# Changing a minibinder against a Trichoplax DUF4440 protein

The target is a DUF4440 domain-containing protein from Trichoplax.

Target sequence: MASGSESDIGDKISKASKKFHDTLNSNNLDEIKSMYTSDATLMPHGYESVIGNEAITEFYRSLKREGATHGKVSMVEWGAIGHDLLFERGTFTVYTKEGVPIDVGKYVTIWKEIDQELKAYIDIANSNSRNSSN

Starting binder: GVSPENSYAIYDFLLEIGLVVVDPRRRGARFASDEPDEVNERKLRAALRELFARAKASGENPSLAALGEPPLFEETLAYFFERARQ

Folding the sequences together gives this model.
Amino acid sequence: MASGSESDIGDKISKASKKFHDTLNSNNLDEIKSMYTSDATLMPHGYESVIGNEAITEFYRSLKREGATHGKVSMVEWGAIGHDLLFERGTFTVYTKEGVPIDVGKYVTIWKEIDQELKAYIDIANSNSRNSSN
Amino acid sequence: GVSPENSYAIYDFLLEIGLVVVDPRRRGARFASDEPDEVNERKLRAALRELFARAKASGENPSLAALGEPPLFEETLAYFFERARQ
């Protein structure tokens, strides 16, 4: 029996999540595209669903232009939900580049394993504030 | 001043202990309770002392720990207090 089934899953998700957020917080947003599947769906609070990794990358560029430039997450729960699908849920805080928090909420990310890498497949964020979408 | 990295750390702590909440209308954080300014300042002072003492003890973030020293501590306290009371 594989001894790392649950801890191995958590480690894989933590590495993918950390890489994603480090990349999002950098100036190299072109790498975001490769961290989503080509058919991925982002479901941001207060916006229509954003479909496809190119559109998702452009959505994050627009958020950064609006001053939402840095994000941090705290993972709460994770697991497997089928062949090559893993989930993670947790909380997030969004900051300006000056380090001022402007949004707090919670998320679920469905990760898909492709060629031994995790890519985000479905990603939903829900602000704790009724007005934070703007 | 306070670097963005130190601002993240300070606000994370203040949010975690519930002293502040995000206020989207201001695009920032405010004190969670409507207590008088002097009470909220006293709580903020205590929270910052705790955070900076932890940073000093751990040795992991000397930039954050340095904010616990005069005159930086009072400057930092004033900065965060003024922003949270608005």

All structures and binding outcomes here are computed predictions, not measurements.

## 1. P4E

Binder P4, in the first helix, rests against target E98. P4E appears to impair predicted binding, so the starting sequence stays as the working design. The mutant has no reliable modelled pose, but a plausible cause is repulsion between the new glutamate and E98.

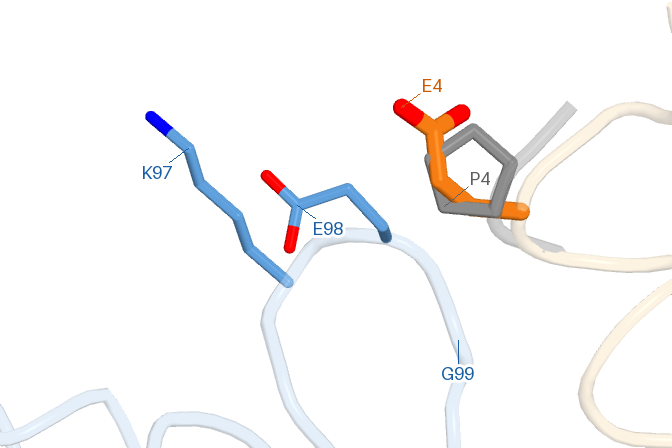
P4E near target K97, E98 and G99, with the old side chain gray, the new one orange and target residues blue. Throughout, dashed lines are the polar contacts of just the one model drawn; a bond that most other predictions lack is treated as absent in the text.

## 2. Y11M/V22S

Binder Y11, in the first helix, covers target V100 and P101, while V22, on the first strand, lies along target P101 through V104. If the binder takes on Y11M/V22S, its engagement will likely be badly impaired, and both changes are dropped. No convincing complex emerges. Serine probably covers this largely nonpolar stretch poorly, though losing the tyrosine ring could also contribute.

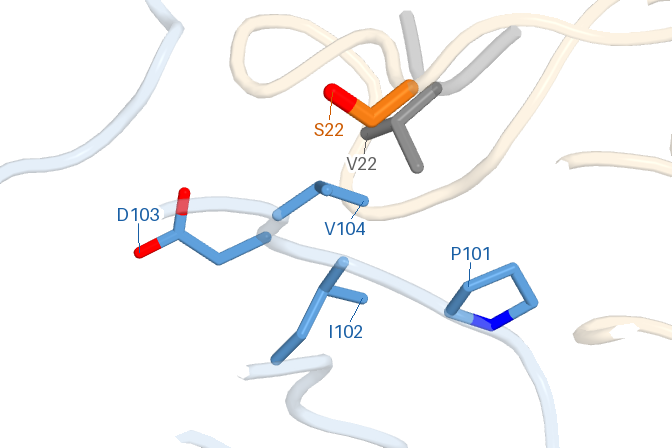
V22S beside target P101, I102, D103 and V104.

## 3. Y8T

Binder Y8 reaches from the first helix to target H70, Y95 and G99. If I had to sum up the prediction for Y8T in a word, it'd be better, and it enters the working design. T8 keeps only the Y95 contact, and binder D12 stops packing against target K72. Since less contact gives a better result, I suspect the ring is too bulky here.

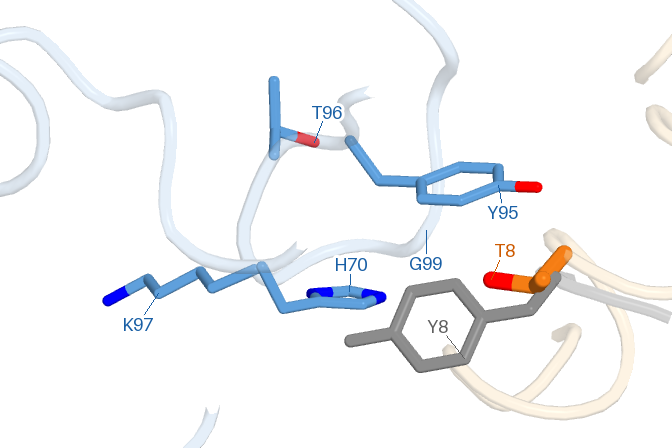
Y8T with target H70, Y95, T96, K97 and G99.

## 4. P4Y/L15W/P24F/R27G

Binder P4, L15 and P24 touch target E98, P101 and S129, respectively. Binder R27, on the second strand, lies against target I102 and hydrogen-bonds to the E66 backbone. Engineered into the working design, P4Y/L15W/P24F/R27G greatly loosens predicted binding and is discarded.

Y4 reaches target H70 and K97 through G99, W15 moves to V104, and F24 meets D103, N128 and S129. Binder T8 gains target G99, and binder G28 forms a backbone hydrogen bond with P101. G27, however, only grazes P101 and I102. Losing the arginine may outweigh the gains, but the new rings could also be at fault.

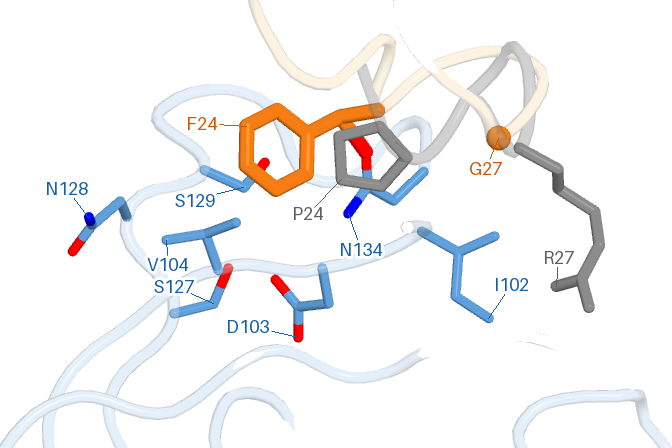
P24F and R27G near target I102, D103, V104, N128 and S129.

## 5. P4Y/P24R

Binder P4 touches target E98, and P24, in the loop between the strands, touches target S129. The predicted effect of P4Y/P24R is favorable for binding, and both changes carry forward.

Y4 now sits against target H70, K97 and G99, and binder T8 picks up G99. R24 keeps the S129 contact and forms a salt bridge with target D103. Broader coverage by the ring and a complementary charge in the loop could each help, and this mutant doesn't separate them.

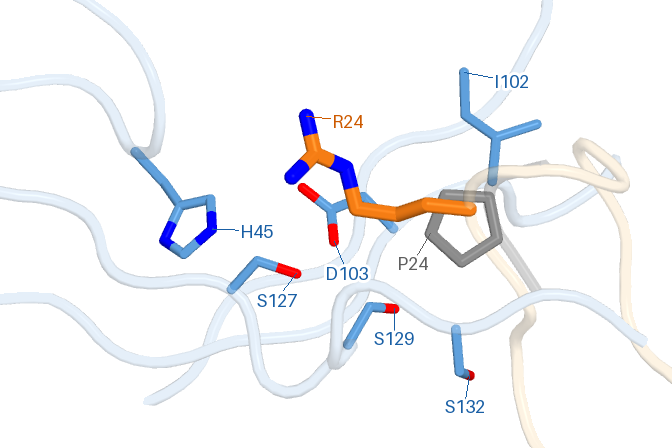
P24R among target residues including H45, D103 and S129.

## 6. L15F/G28A

Binder L15, in the first helix, contacts target P101, and G28, on the second strand, skims target V100 through I102. L15F/G28A appears to impair predicted binding severely, so neither is kept. F15 still meets P101, A28 remains marginal, and binder R27 gains a hydrogen bond to the target G67 backbone. These contacts don't explain the drop.

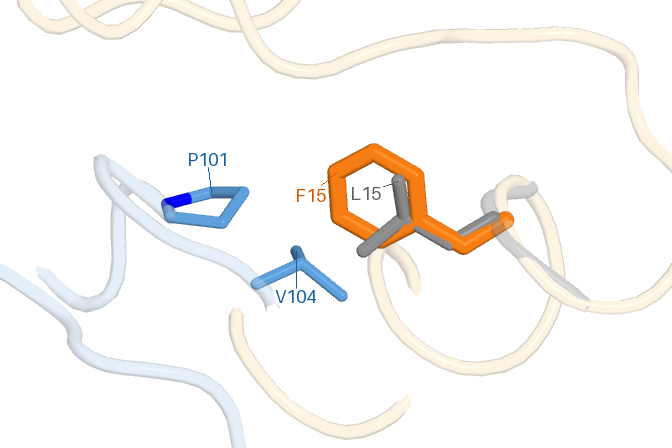
L15F beside target P101 and V104.

## 7. R25M/R26Y

In the binder loop, R25 just brushes target N131 and R26 has no lasting partner. With R25M/R26Y, engagement will likely be much weaker, so the arginines stay. The mutant cannot be placed reliably on the target. So little direct contact is at stake that an effect on loop shape or charge is my best guess.

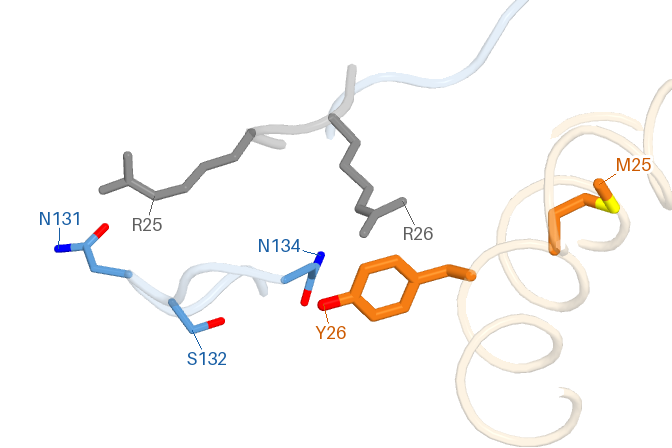
R25M/R26Y overlaid on the earlier design's pose, near target N131, S132 and N134.

## 8. S7A/T8S

In the first helix, binder S7 touches target G99 and hydrogen-bonds to its backbone, while T8 contacts target Y95 and G99. In a word, the forecast for S7A/T8S is better, and the pair joins the working design.

A7 gives up the hydrogen bond but stays against G99. S8 keeps Y95 and gains a hydrogen bond to target K72, and binder Y4 now reaches Y95 too. Small side chains may let this face of the helix settle more comfortably.

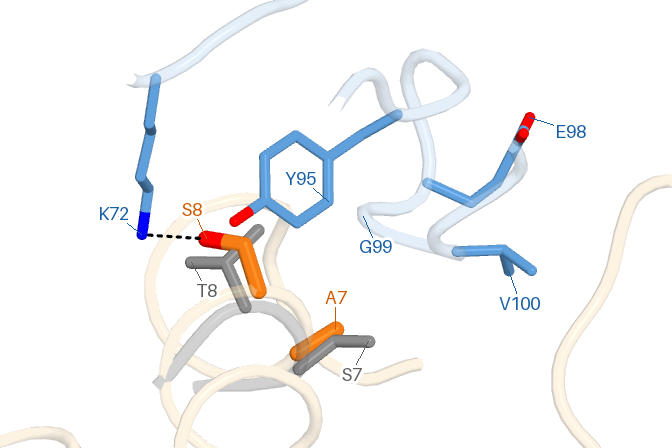
S7A/T8S with target K72, Y95, E98, G99 and V100.

## 9. R26K

Binder loop residue R26 makes no consistent contact with the target. Built into the working design, R26K roughly preserves predicted binding and isn't adopted. K26 finds no partner either. Packing is lost between binder V22 and target D103, and between binder R25 and target N131, apparently at little cost. Swapping one long, positive side chain for another seems tolerable here.

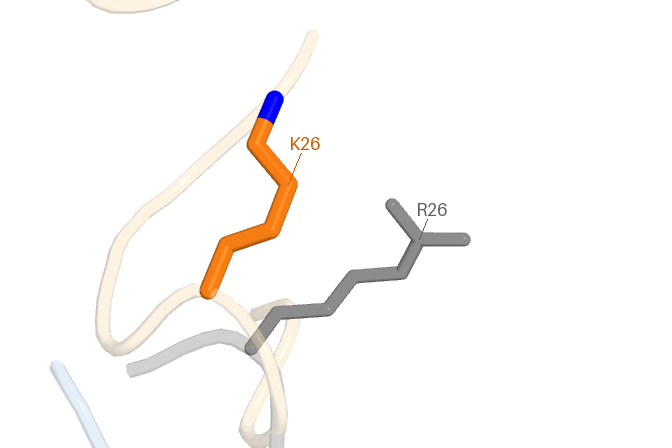
R26K, with no target residue close enough to draw.

## 10. R24L/R25Y

Binder R24 pairs with target D103, touches S129 and hydrogen-bonds to the H45 backbone. Binder R25 by now rests on target N131 and bonds to its backbone. The expected effect of R24L/R25Y is strongly unfavorable, and it is set aside. No dependable pose results, probably because leucine can supply neither the salt bridge nor the side-chain hydrogen bond, although R25Y may share the blame.

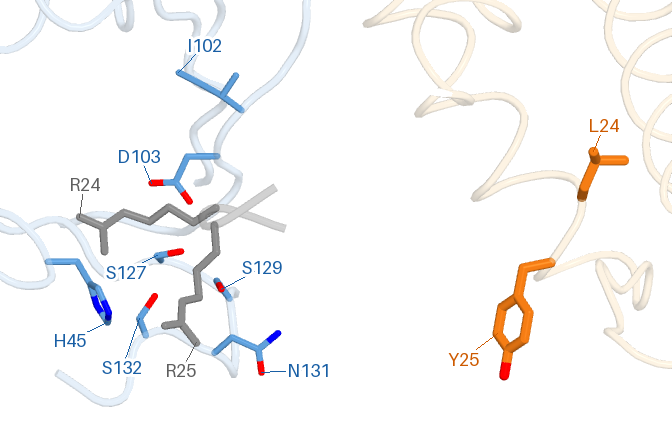
R24L/R25Y superimposed on the earlier design's pose, near target H45, D103, S129 and N131.

## 11. Y11F/R25N/G28A/A29P

Binder Y11 covers target G99 through P101, and R25 bonds to target N131. On the binder's second strand, G28 and A29 only skim the area around target P101. Y11F/R25N/G28A/A29P appears to improve predicted binding, and the whole set carries forward.

F11 and P29 both press against target V100 and P101, and binder R24 gains a backbone hydrogen bond with target S129. N25 and A28 make only glancing contact. Better nonpolar coverage of V100 and P101 is a reasonable explanation, perhaps helped by proline stiffening the backbone. No change is isolated, but the bond to N131 looks dispensable, and G28A is tolerated in this company, which casts suspicion on L15F in mutant 6.

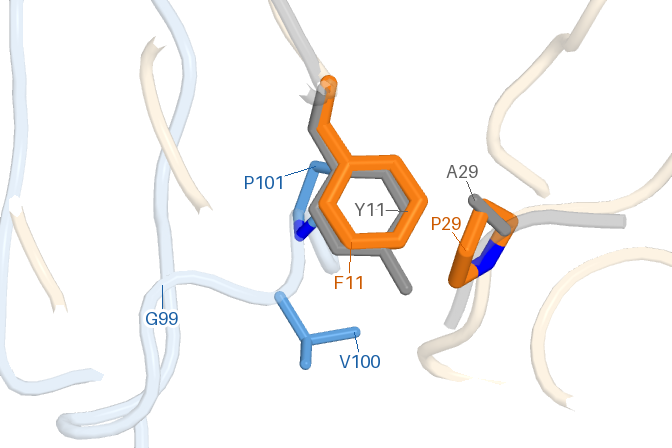
Y11F and A29P with target G99, V100 and P101.

## 12. Y4P

Binder Y4 lies across target H70, Y95 and G99. If the binder takes on Y4P, restoring the original residue, its engagement will likely be impaired, so tyrosine stays. P4 touches only target E98, and binder S8 loses its hydrogen bond to target K72. This single change shows that tyrosine helps in its own right, probably by spanning a patch that proline cannot reach.

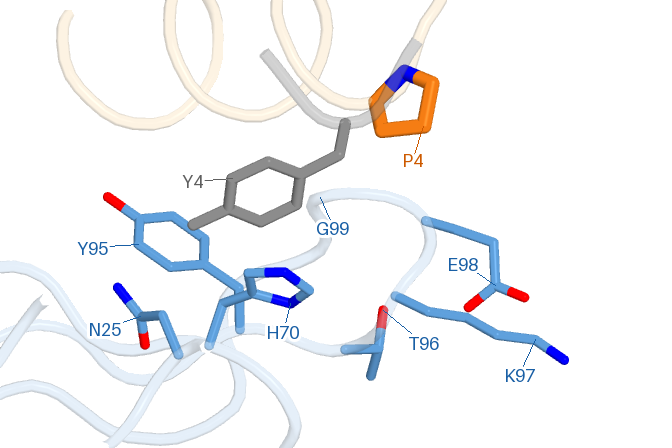
Y4P near target residues including H70, Y95, E98 and G99.

## 13. A7V/F11K

Binder A7 sits against target G99, and F11 against target V100 and P101. My short verdict on the prediction for A7V/F11K is far worse, and the working design stands. There is no trustworthy pose to inspect. Lysine would bring a charge onto a nonpolar patch, and branched valine may crowd the close approach to G99.

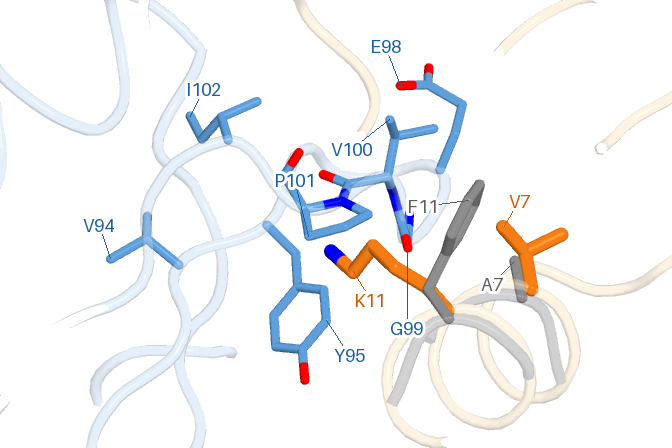
A7V/F11K placed on the earlier design's pose, near target Y95, G99, V100 and P101.

## 14. F11D/V22Y/D23Y/P29Y

Binder F11 and P29 share target V100 and P101, V22 follows target P101 through V104, and D23 lightly brushes target I102 and S129. Introducing F11D/V22Y/D23Y/P29Y sharply loosens modelled binding, and none of it is kept. The bound arrangement becomes uncertain. An acid and several large rings probably disrupt the nonpolar cluster around P101.

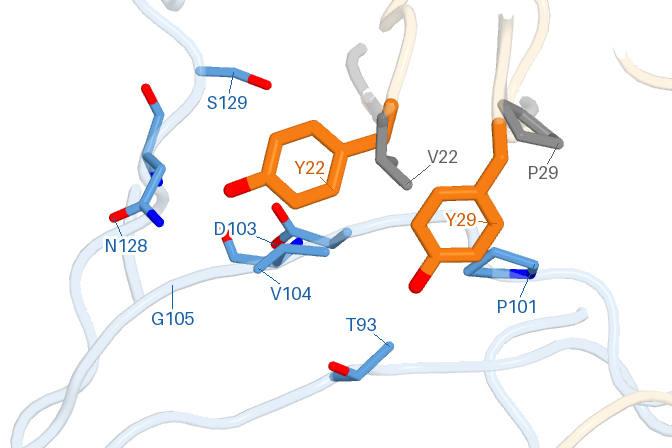
V22Y and P29Y overlaid on the earlier design's pose, near target P101, D103, V104 and S129.

## 15. S8R/F11Y/P29A/A78Q

Binder S8 bonds to target K72 and touches Y95, while F11 and P29 cover target V100 and P101. A78, in the binder's fourth helix, has no regular target contact. The computed effect of S8R/F11Y/P29A/A78Q is very unfavorable, so the set is dropped.

R8 keeps Y95 but loses the K72 bond, A29 keeps only P101, and Q78 remains unengaged. Y11 adds target G99 and binder Y4 adds K97, but binder R24 loses its hold on target H45 and its backbone bond with S129. A positive charge near K72 and thinner packing at position 29 are both plausible causes.

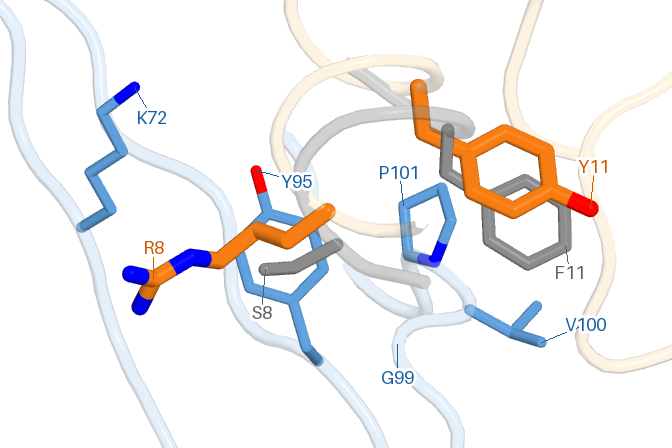
F11Y and S8R with target K72, Y95, G99, V100 and P101.

## 16. D12L/D23N

Binder D12, in the first helix, forms a salt bridge with target K72 and a hydrogen bond with Y95. Binder D23 hardly reaches target I102 and S129. D12L/D23N appears to impair predicted binding heavily, and both aspartates stay. The mutant has no well-defined placement. I mainly suspect D12L, since leucine can make neither polar interaction, but D23N isn't tested alone.

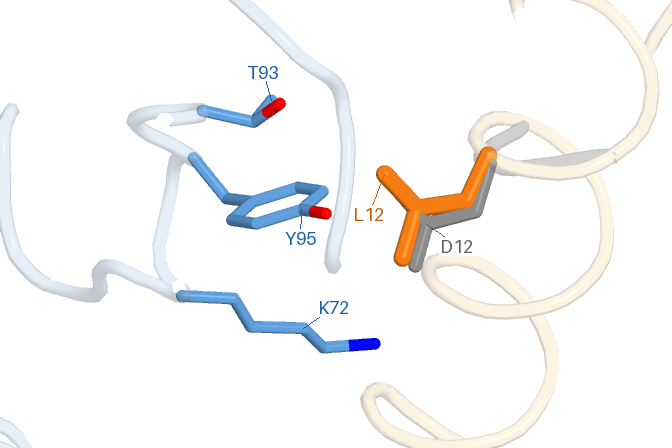
D12L superimposed on the earlier design's pose, beside target K72, T93 and Y95.

## 17. Y4N

Binder Y4 contacts target H70, Y95 and G99. With Y4N, engagement will likely be greatly reduced, so tyrosine is retained. N4 hydrogen-bonds to the target K97 backbone and touches E98, but binder A7 leaves target G99 and binder S8 loses its bond to K72. The ring seems to help seat the neighboring helix turn in a way the new hydrogen bond cannot.

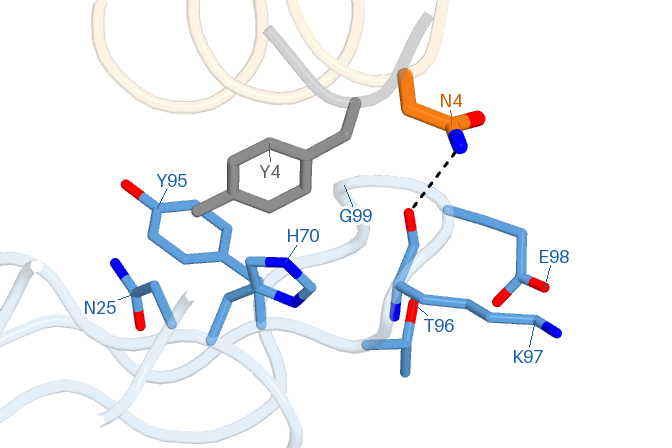
Y4N near target H70, Y95, K97, E98 and G99.

## 18. A7Q/A9P/N25L/P29R

Binder A7 meets target G99, and P29 meets target V100 and P101. Binder A9 only grazes target K72, as binder N25 does N131 and S132. Summed up briefly, A7Q/A9P/N25L/P29R is predicted to be much worse, and it is discarded. No credible pose emerges. Proline may distort the first helix, glutamine may crowd G99, and arginine may suit the nonpolar patch poorly.

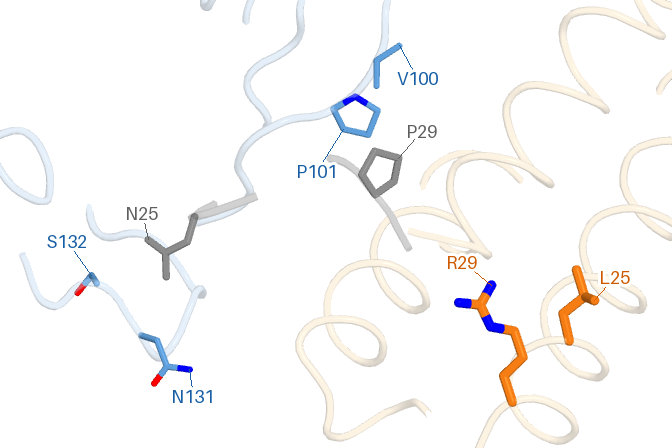
N25L and P29R placed on the earlier design's pose, near target V100, P101, N131 and S132.

## What this target wants

The best design overall is mutant 11: GVSYENASAIFDFLLEIGLVVVDRNRRAPRFASDEPDEVNERKLRAALRELFARAKASGENPSLAALGEPPLFEETLAYFFERARQ

It carries P4Y/S7A/Y8S/Y11F/P24R/R25N/G28A/A29P, has a confidently modelled interface, and is predicted to bind far better than the start.

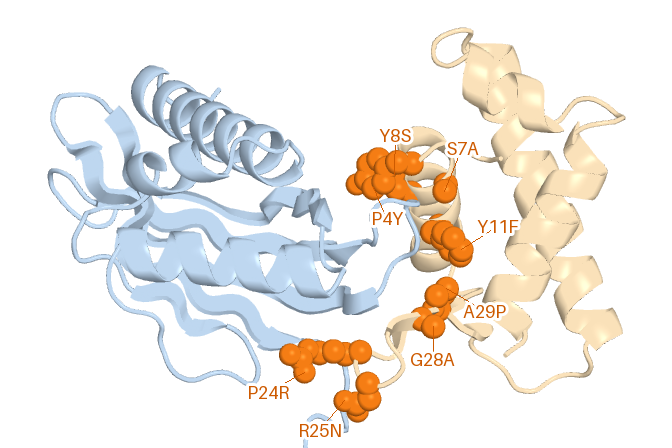
The final complex, with the target pale blue, the binder pale orange and side chains that differ from the start as orange spheres.

The predictions favor nonpolar coverage of target V100 through V104, centered on P101 and supplied by binder F11, L15, V22 and P29. In the first helix, they favor tyrosine at position 4 over target H70, Y95 and G99, followed by small residues at 7 and 8. Around this core, binder D12 pairs with target K72 and Y95, R24 with target D103 and the H45 backbone, and R27 with target I102 and the E66 backbone.

They argue against losing the ring at 4, adding bulk at 7, 8, 15 or 22, placing charge at 11 or 29, shrinking V22 to serine, putting proline at 9, or removing the charged side chains at 12, 24 and 27. The preferences at 4 and 8 have support from single changes, while the rest are inferred from combinations and deserve more caution.